Nanobody edits against HypA

The target is the hydrogenase maturation factor HypA from Eubacteriales: MHELSVTKSVLQLVIKHAEANKVSKVVGVKLEIGEMRDIVEDLMQKCFLFMARGTVAEGAAVKINVIPLTCICRDCNEVFPVDSHKGFDNLSCPKCGGINLVPYTGQEFFIKEIDVV

The starting nanobody, numbered sequentially along its chain, is: QVQLVESGGGLVQAGGSLRLSCAASGSIYEIALMGWYRQAPGKQRDFLAVIDLSGSTDYADSVKGRFTISRDNAKNTAYLQMNSLKVEDTAVYYCAAIENTPDDKAYWGQGTQVTVSS

In silico complex, binder last:
């Protein structure tokens, strides 16, 4: 996922929310983003600073909570963390050794909070 | 202190082309983002285009397909190629930049006038 396009989408949603609720100033945006989205936090914050100029969200603080990557084993229902650098290749359940694994967390993307004045 | 100097503005006929340049100086850091805004008389400053260090770009819908942003990282210079210009593209065009530092400082250029005649 590309930081510029993702940031544009977030900003459009924030502006739409502000217009619908007749908010004149957005001062903060809190995001929850799964680790699998592969978002560079600093770059996304810079993209938002850049693109928000001249909008209701100009100068808003952007906070990103990264949700860690985990899998669930379909054989034994164990939930365990996954090293994002290794991905899913050659991965087995640490409890039962099974290979029937699916992503559990780490794919999230949502706006948790929009702070206004 | 980062200084941005725009050049390449001027008068052009509708349907014509113009290339703007923005040179960044005075920074010991890479410039993480460079881009362009414009402000028509009596209007707000509008986002046009942005480019990052990797060369990834984004555009306002109003200029997508007509305008192309590029950069030369060695020179800390961004370019805006503007094709198929319309009278409504008449504005002051501003360069903007953000350094690749933790403090997220943003800089504006002085602006360059682009006038598109019919």
């Amino acid at each position: 996922m590309h930081e510029l396009s993702v940031t544009k989408s977030v900003l459009q949603l924030v502006i739409k929310h502000a217009e619908a609720n007749k908010v004149s100033k957005v001062v903060g945006v809190k995001l929850e983003i799964g680790e699998m989205r592969d978002i560079v936090e600093d770059l996304m914050q810079k993209c938002f600073l850049f693109m928000a100029r001249g909008t209701v969200a100009e100068g808003a603080a952007v906070k990103i909570n990264v949700i860690p990557l985990t899998c669930i084993c379909r054989d034994c229902n164990e939930v365990f963390p996954v090293d994002s650098h290794k991905g899913f290749d050659n991965l087995s359940c640490p409890k039962c050794g099974g290979i029937n694994l699916v992503p559990y967390t780490g794919q999230e993307f949502f706006i948790k909070e929009i702070d206004v004045v | 202190q980062v200084q941005l100097v725009e050049s390449g503005g001027g008068l052009v006929q509708a349907g014509g082309s113009l290339r703007l340049s923005c040179a960044a100086s005075g920074s010991i850091y890479e410039i993480a983002l460079m881009g362009w805004y414009r402000q028509a008389p009596g209007k707000q400053r509008d986002f046009l285009a942005v480019i990052d260090l990797s060369g990834s770009t984004d555009y306002a819908d109003s200029v997508k397909g007509r305008f192309t942003i590029s950069r030369d990282n060695a020179k800390n210079t961004a370019y805006l190629q503007m094709n198929s210009l319309k009278v409504e593209d008449t504005a002051v065009y501003y360069c903007a930049a953000i350094e690749n530092t933790p403090d997220d400082k943003a800089y504006w250029g002085q602006g360059t006038q682009v006038t598109v005649s019919s």

All structures and outcomes here come from prediction, with no affinity measured.

Trial 1. With G35A, A96V and I98H, the modelled interface deteriorates sharply, and no reliable pose emerges. In the starting nanobody, G35 in CDR1 grazes target F50, while in CDR3 A96 packs against F50 and I98 against target K46, L49 and F50. Added bulk and polarity may disturb the fit around this aromatic ring, though the edits cannot be separated. The starting design remains the running best.

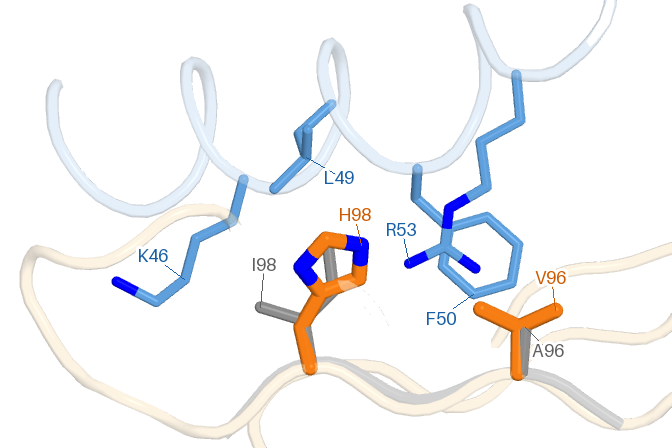
I98H and A96V, overlaid on the earlier pose near target K46, L49, F50 and R53, with old side chains gray, new ones orange and target residues blue. Only one of the repeated predictions is pictured each time, with dashes for its possible hydrogen bonds; only those that persist from model to model count as bonds in the text.

Trial 2. D52H, S56D and T101S come out ahead in the prediction and form the new running best. In CDR2, D52 only brushes target H2, L4 and L43, whereas H52 packs against M1 and L43. D56 rests on target M1, replacing the serine's hydrogen bond and packing with H2. S101 in CDR3 keeps the backbone hydrogen bond to target K46, although binder A32 stops packing there. Better cover of the nonpolar M1 and L43 may help, but no edit is tested alone.

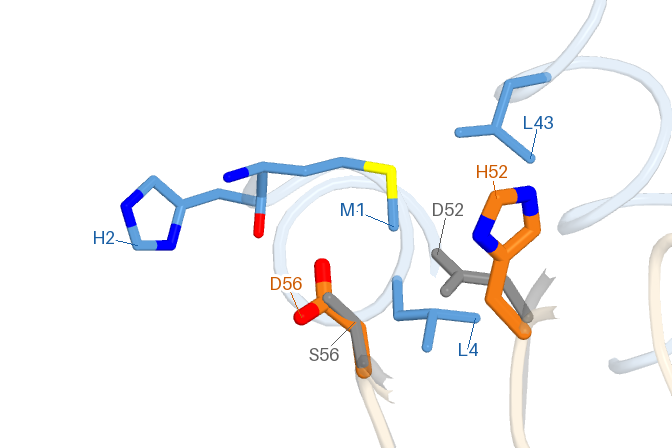
S56D and D52H with target M1, H2, L4 and L43.

Trial 3. S54F, T57V and A106E make a much poorer predicted binder and are dropped. In CDR2, F54 just reaches target M1 where serine had no steady contact, V57 grazes target L4 as threonine did, and D56 gains packing on L4. In CDR3, A106 only skims target R53, while E106 forms a salt bridge with it and packs against it and L49. These apparent gains do not explain the loss.

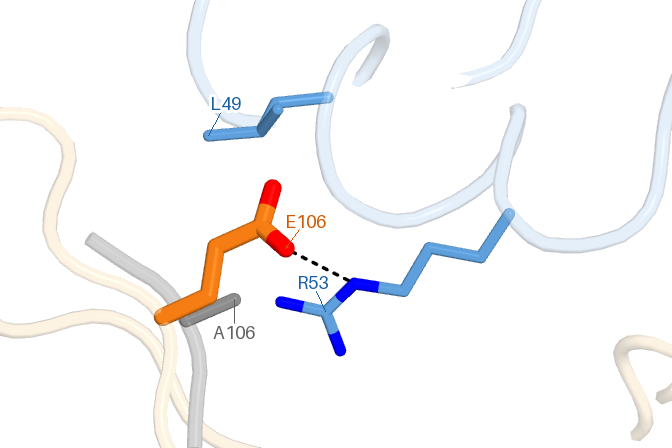
A106E with target L49 and R53.

Trial 4. The CDR3 edits I98L, D104M and Y107A fall far behind in the prediction, with no dependable pose, and are discarded. Leucine reshapes the side chain that fits against target K46, L49 and F50. Methionine cannot make D104's salt bridge to K46, though it removes a negative charge near target D42. Alanine takes away a ring that lightly touches target R53. Any of these could contribute.

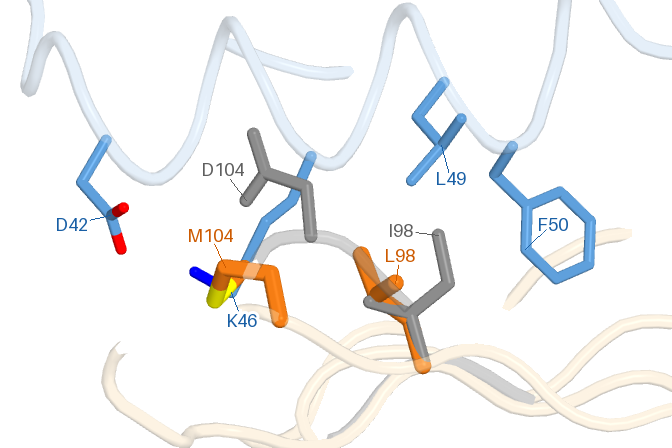
I98L and D104M, overlaid on the earlier pose near target D42, K46, L49 and F50.

Trial 5. After G35F, D58R and N100E, the nanobody is predicted to bind far more weakly, and its placement is uncertain. D58 in CDR2 normally pairs with target K8 and packs on M51, so arginine would set like charges together. F35 would put a large ring beside target F50, and E100 an acid where the CDR3 asparagine brushes target D42 and K46. Repulsion and crowding are both plausible, and the running best stands.

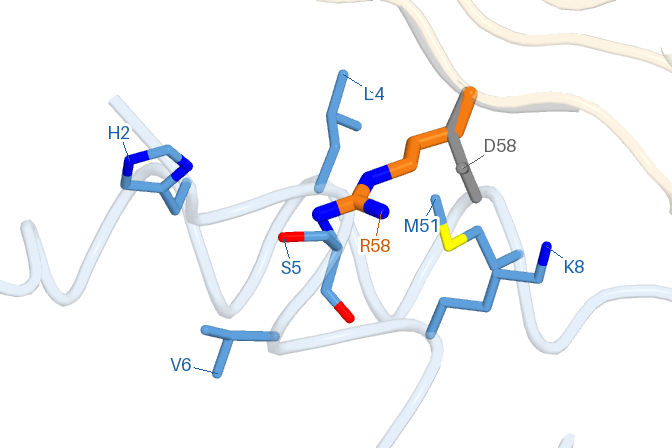
D58R, overlaid on the earlier pose near target L4, S5, K8 and M51.

Trial 6. G35A, A106K and Y107Q yield a far poorer predicted binder without a trustworthy pose, so none is kept. Binder A106 and Y107 both sit at the edge of target R53, where a lysine could be repelled. G35A again adds a methyl group near target F50, making it a suspect shared with trial 1.

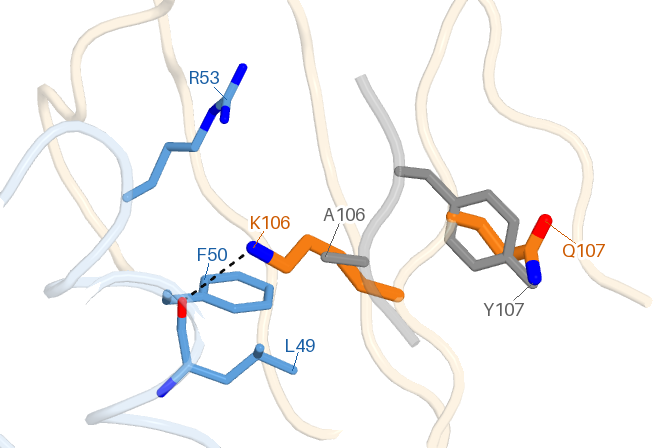
A106K and Y107Q with target L49, F50 and R53.

Trial 7. Under V50F, S101Y and K105V, the modelled interface deteriorates greatly, and the edits are set aside. Binder V50 in CDR2 packs against target L4 and F50, and the phenylalanine extends this to C47 and M51. Binder A32 also regains target K46. However, Y101 loses the backbone hydrogen bond to K46, and V105 in CDR3 loses the lysine's faint touch on target L49. The larger ring may fit badly, or CDR3 may shift.

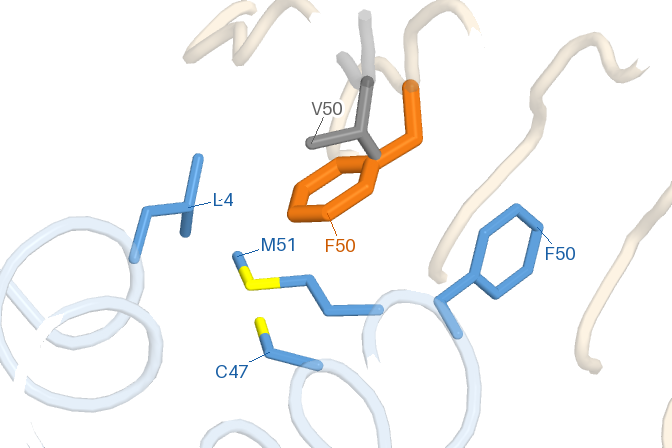
V50F with target L4, C47, F50 and M51.

Trial 8. D58P, A96L and N100Y come out far behind in the prediction and are not retained. No reliable pose shows their contacts. Proline cannot replace D58's salt bridge to target K8 and may strain the strand. Leucine could overfill the space where A96 meets target F50, and tyrosine adds bulk where N100 skirts target D42 and K46.

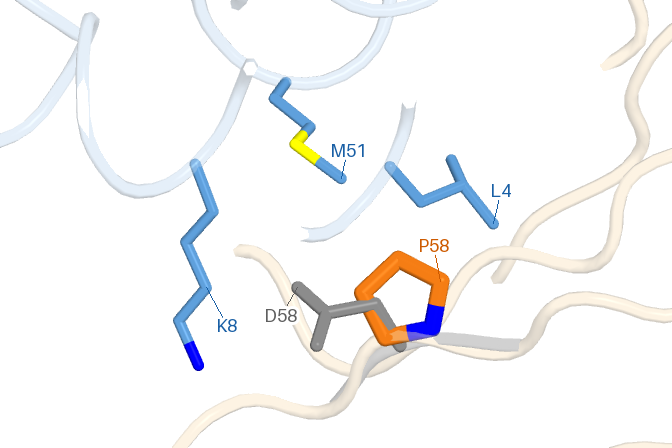
D58P, overlaid on the earlier pose near target L4, K8 and M51.

Trial 9. The variant with L33E, D56E and A106V is predicted to bind much more weakly, with no settled pose, and is dropped. L33 in CDR1 lies against target K46, C47 and F50, a largely nonpolar surface where burying a carboxylate would probably be costly. The other edits lengthen the acid on target M1 and add a branched side chain near target R53, with unknown separate effects.

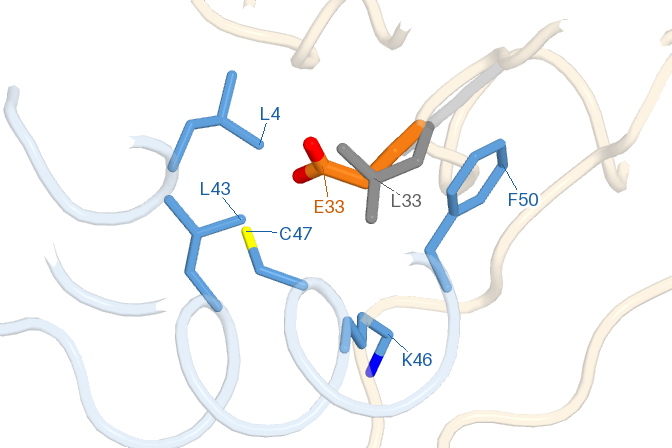
L33E, overlaid on the earlier pose near target K46, C47 and F50.

Trial 10. With A106L alone, the modelled interface improves, and this becomes the running best. Alanine scarcely reaches target R53, but leucine packs against both R53 and F50. It probably fills open space beside the ring and the arginine's aliphatic stem. The earlier glutamate, lysine and valine here all came with other edits, so their own merits remain unknown.

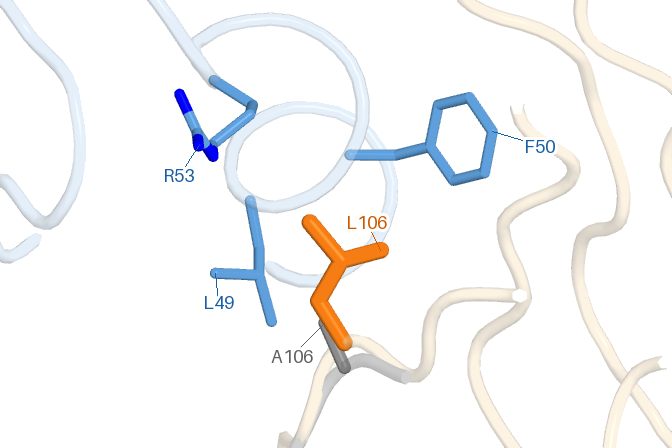
A106L with target L49, F50 and R53.

Trial 11. G35E by itself gives a much poorer predicted binder that cannot be placed with confidence, and the glycine stays. G35 makes only marginal contact with target F50, but its lack of a side chain may leave room for that ring. Crowding would also fit the alanine and phenylalanine variants, although glutamate adds the possible cost of a buried charge.

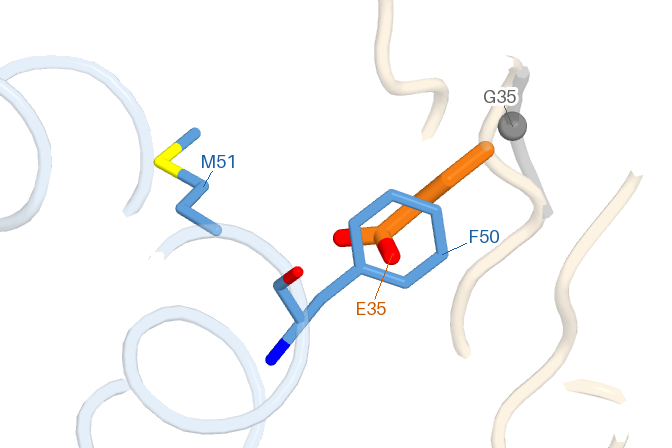
G35E, overlaid on the earlier pose near target F50 and M51.

Trial 12. S101N comes out about level in the prediction, so serine is retained. Both residues hydrogen bond to target K46 through their own backbone, which probably explains why one small polar side chain can stand in for another.

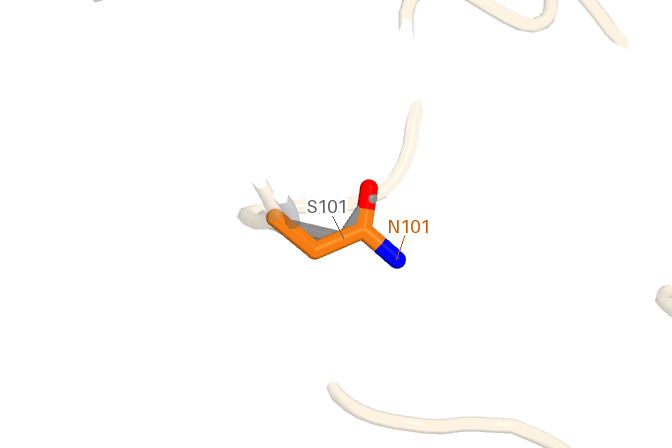
S101N, with no target residue near enough to be drawn.

Trial 13. D104N leaves the modelled interface about as good as before and is not adopted. Binder D104 forms a salt bridge with target K46 but lies close to the like charge of target D42. Asparagine hydrogen bonds to K46 instead, so weaker attraction and relieved repulsion may roughly cancel.

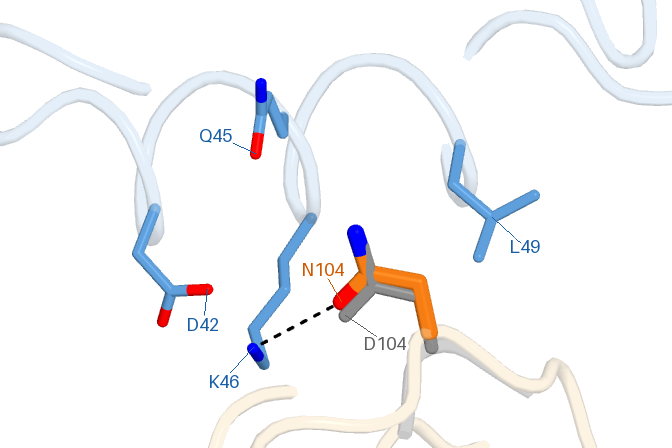
D104N with target D42, Q45, K46 and L49.

Trial 14. Together, G35A, H52K and Y59D are predicted to bind far more weakly, giving no credible pose, and the running best holds. Lysine puts a charge where H52 packs against target M1 and L43. Y59 in CDR2 bonds to target K8 through its backbone, which aspartate could in principle still do. The recurring G35A, near target F50, prevents a separate verdict on either.

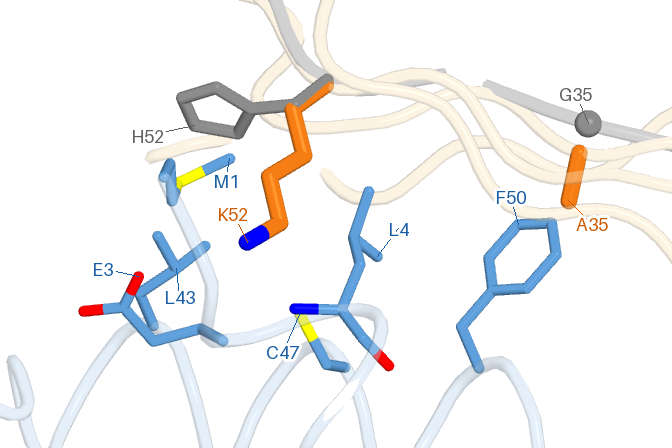
H52K and G35A, overlaid on the earlier pose near target M1, L4, L43 and F50.

Trial 15. H52T is about an equal predicted binder, and histidine is kept. Threonine trades packing on target M1 and L43 for packing on L4, while framework D61 loses its salt bridge to target K8. This position seems able to use different parts of the nonpolar patch, so the gain in trial 2 may not depend on histidine specifically.

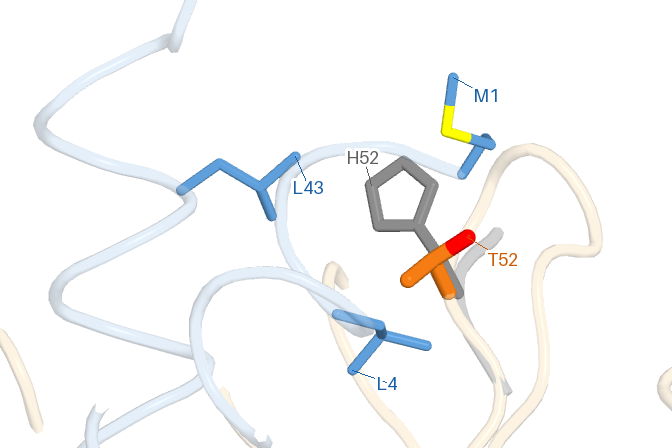
H52T with target M1, L4 and L43.

Trial 16. With D58E, the nanobody is predicted to bind more tightly, and the edit joins the running best. Both acids form a salt bridge with target K8, but glutamate packs against L4 and K8 where aspartate packed against M51. The extra methylene probably lets it lie along the target helix while keeping the charge pair.

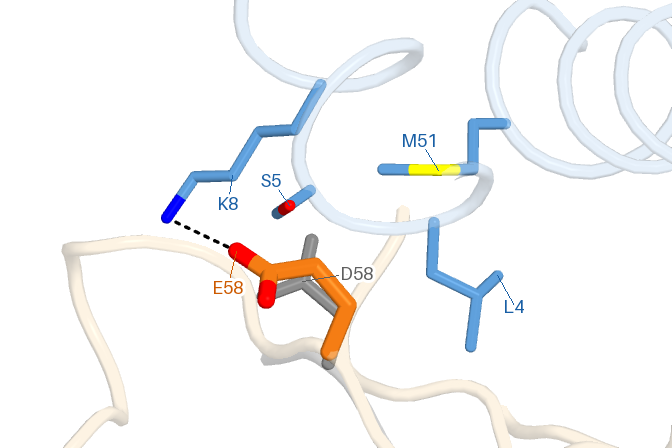
D58E with target L4, S5, K8 and M51.

The overall best design carries D52H, S56D, D58E, T101S and A106L. It comes out far ahead of the start in the prediction, with a confidently modelled interface, and its sequence is: QVQLVESGGGLVQAGGSLRLSCAASGSIYEIALMGWYRQAPGKQRDFLAVIHLSGDTEYADSVKGRFTISRDNAKNTAYLQMNSLKVEDTAVYYCAAIENSPDDKLYWGQGTQVTVSS

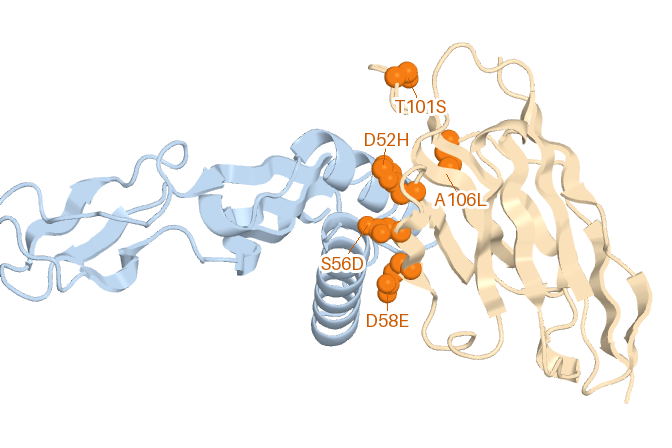
The final complex, with the target pale blue, the binder pale orange and the side chains that differ from the start as orange spheres.

The predictions favor a close, mostly nonpolar fit around target F50. Binder L33, V50, A96, I98 and L106 supply aliphatic side chains, and framework Y37 and F47 supply aromatic ones. Y37 also hydrogen bonds to the target backbone, while L106 and framework W108 lie against target R53. Glycine is the safest choice at binder position 35.

Around this core, the predictions favor an acid at binder position 58 facing target K8, with glutamate ahead of aspartate, supported by D61 and the backbone of Y59. Target K46 accepts aspartate or asparagine at binder position 104 and a backbone hydrogen bond from a small polar residue at 101. Histidine or threonine suits binder position 52, beside target M1, L4 and L43.

The clearest edit to avoid is glutamate at binder position 35. Combined edits also caution, less firmly, against extra bulk at binder positions 35, 50 and 96, charge at 33, replacing I98, and losing the acid at 58. New contacts alone, even a salt bridge, do not ensure a better predicted binder.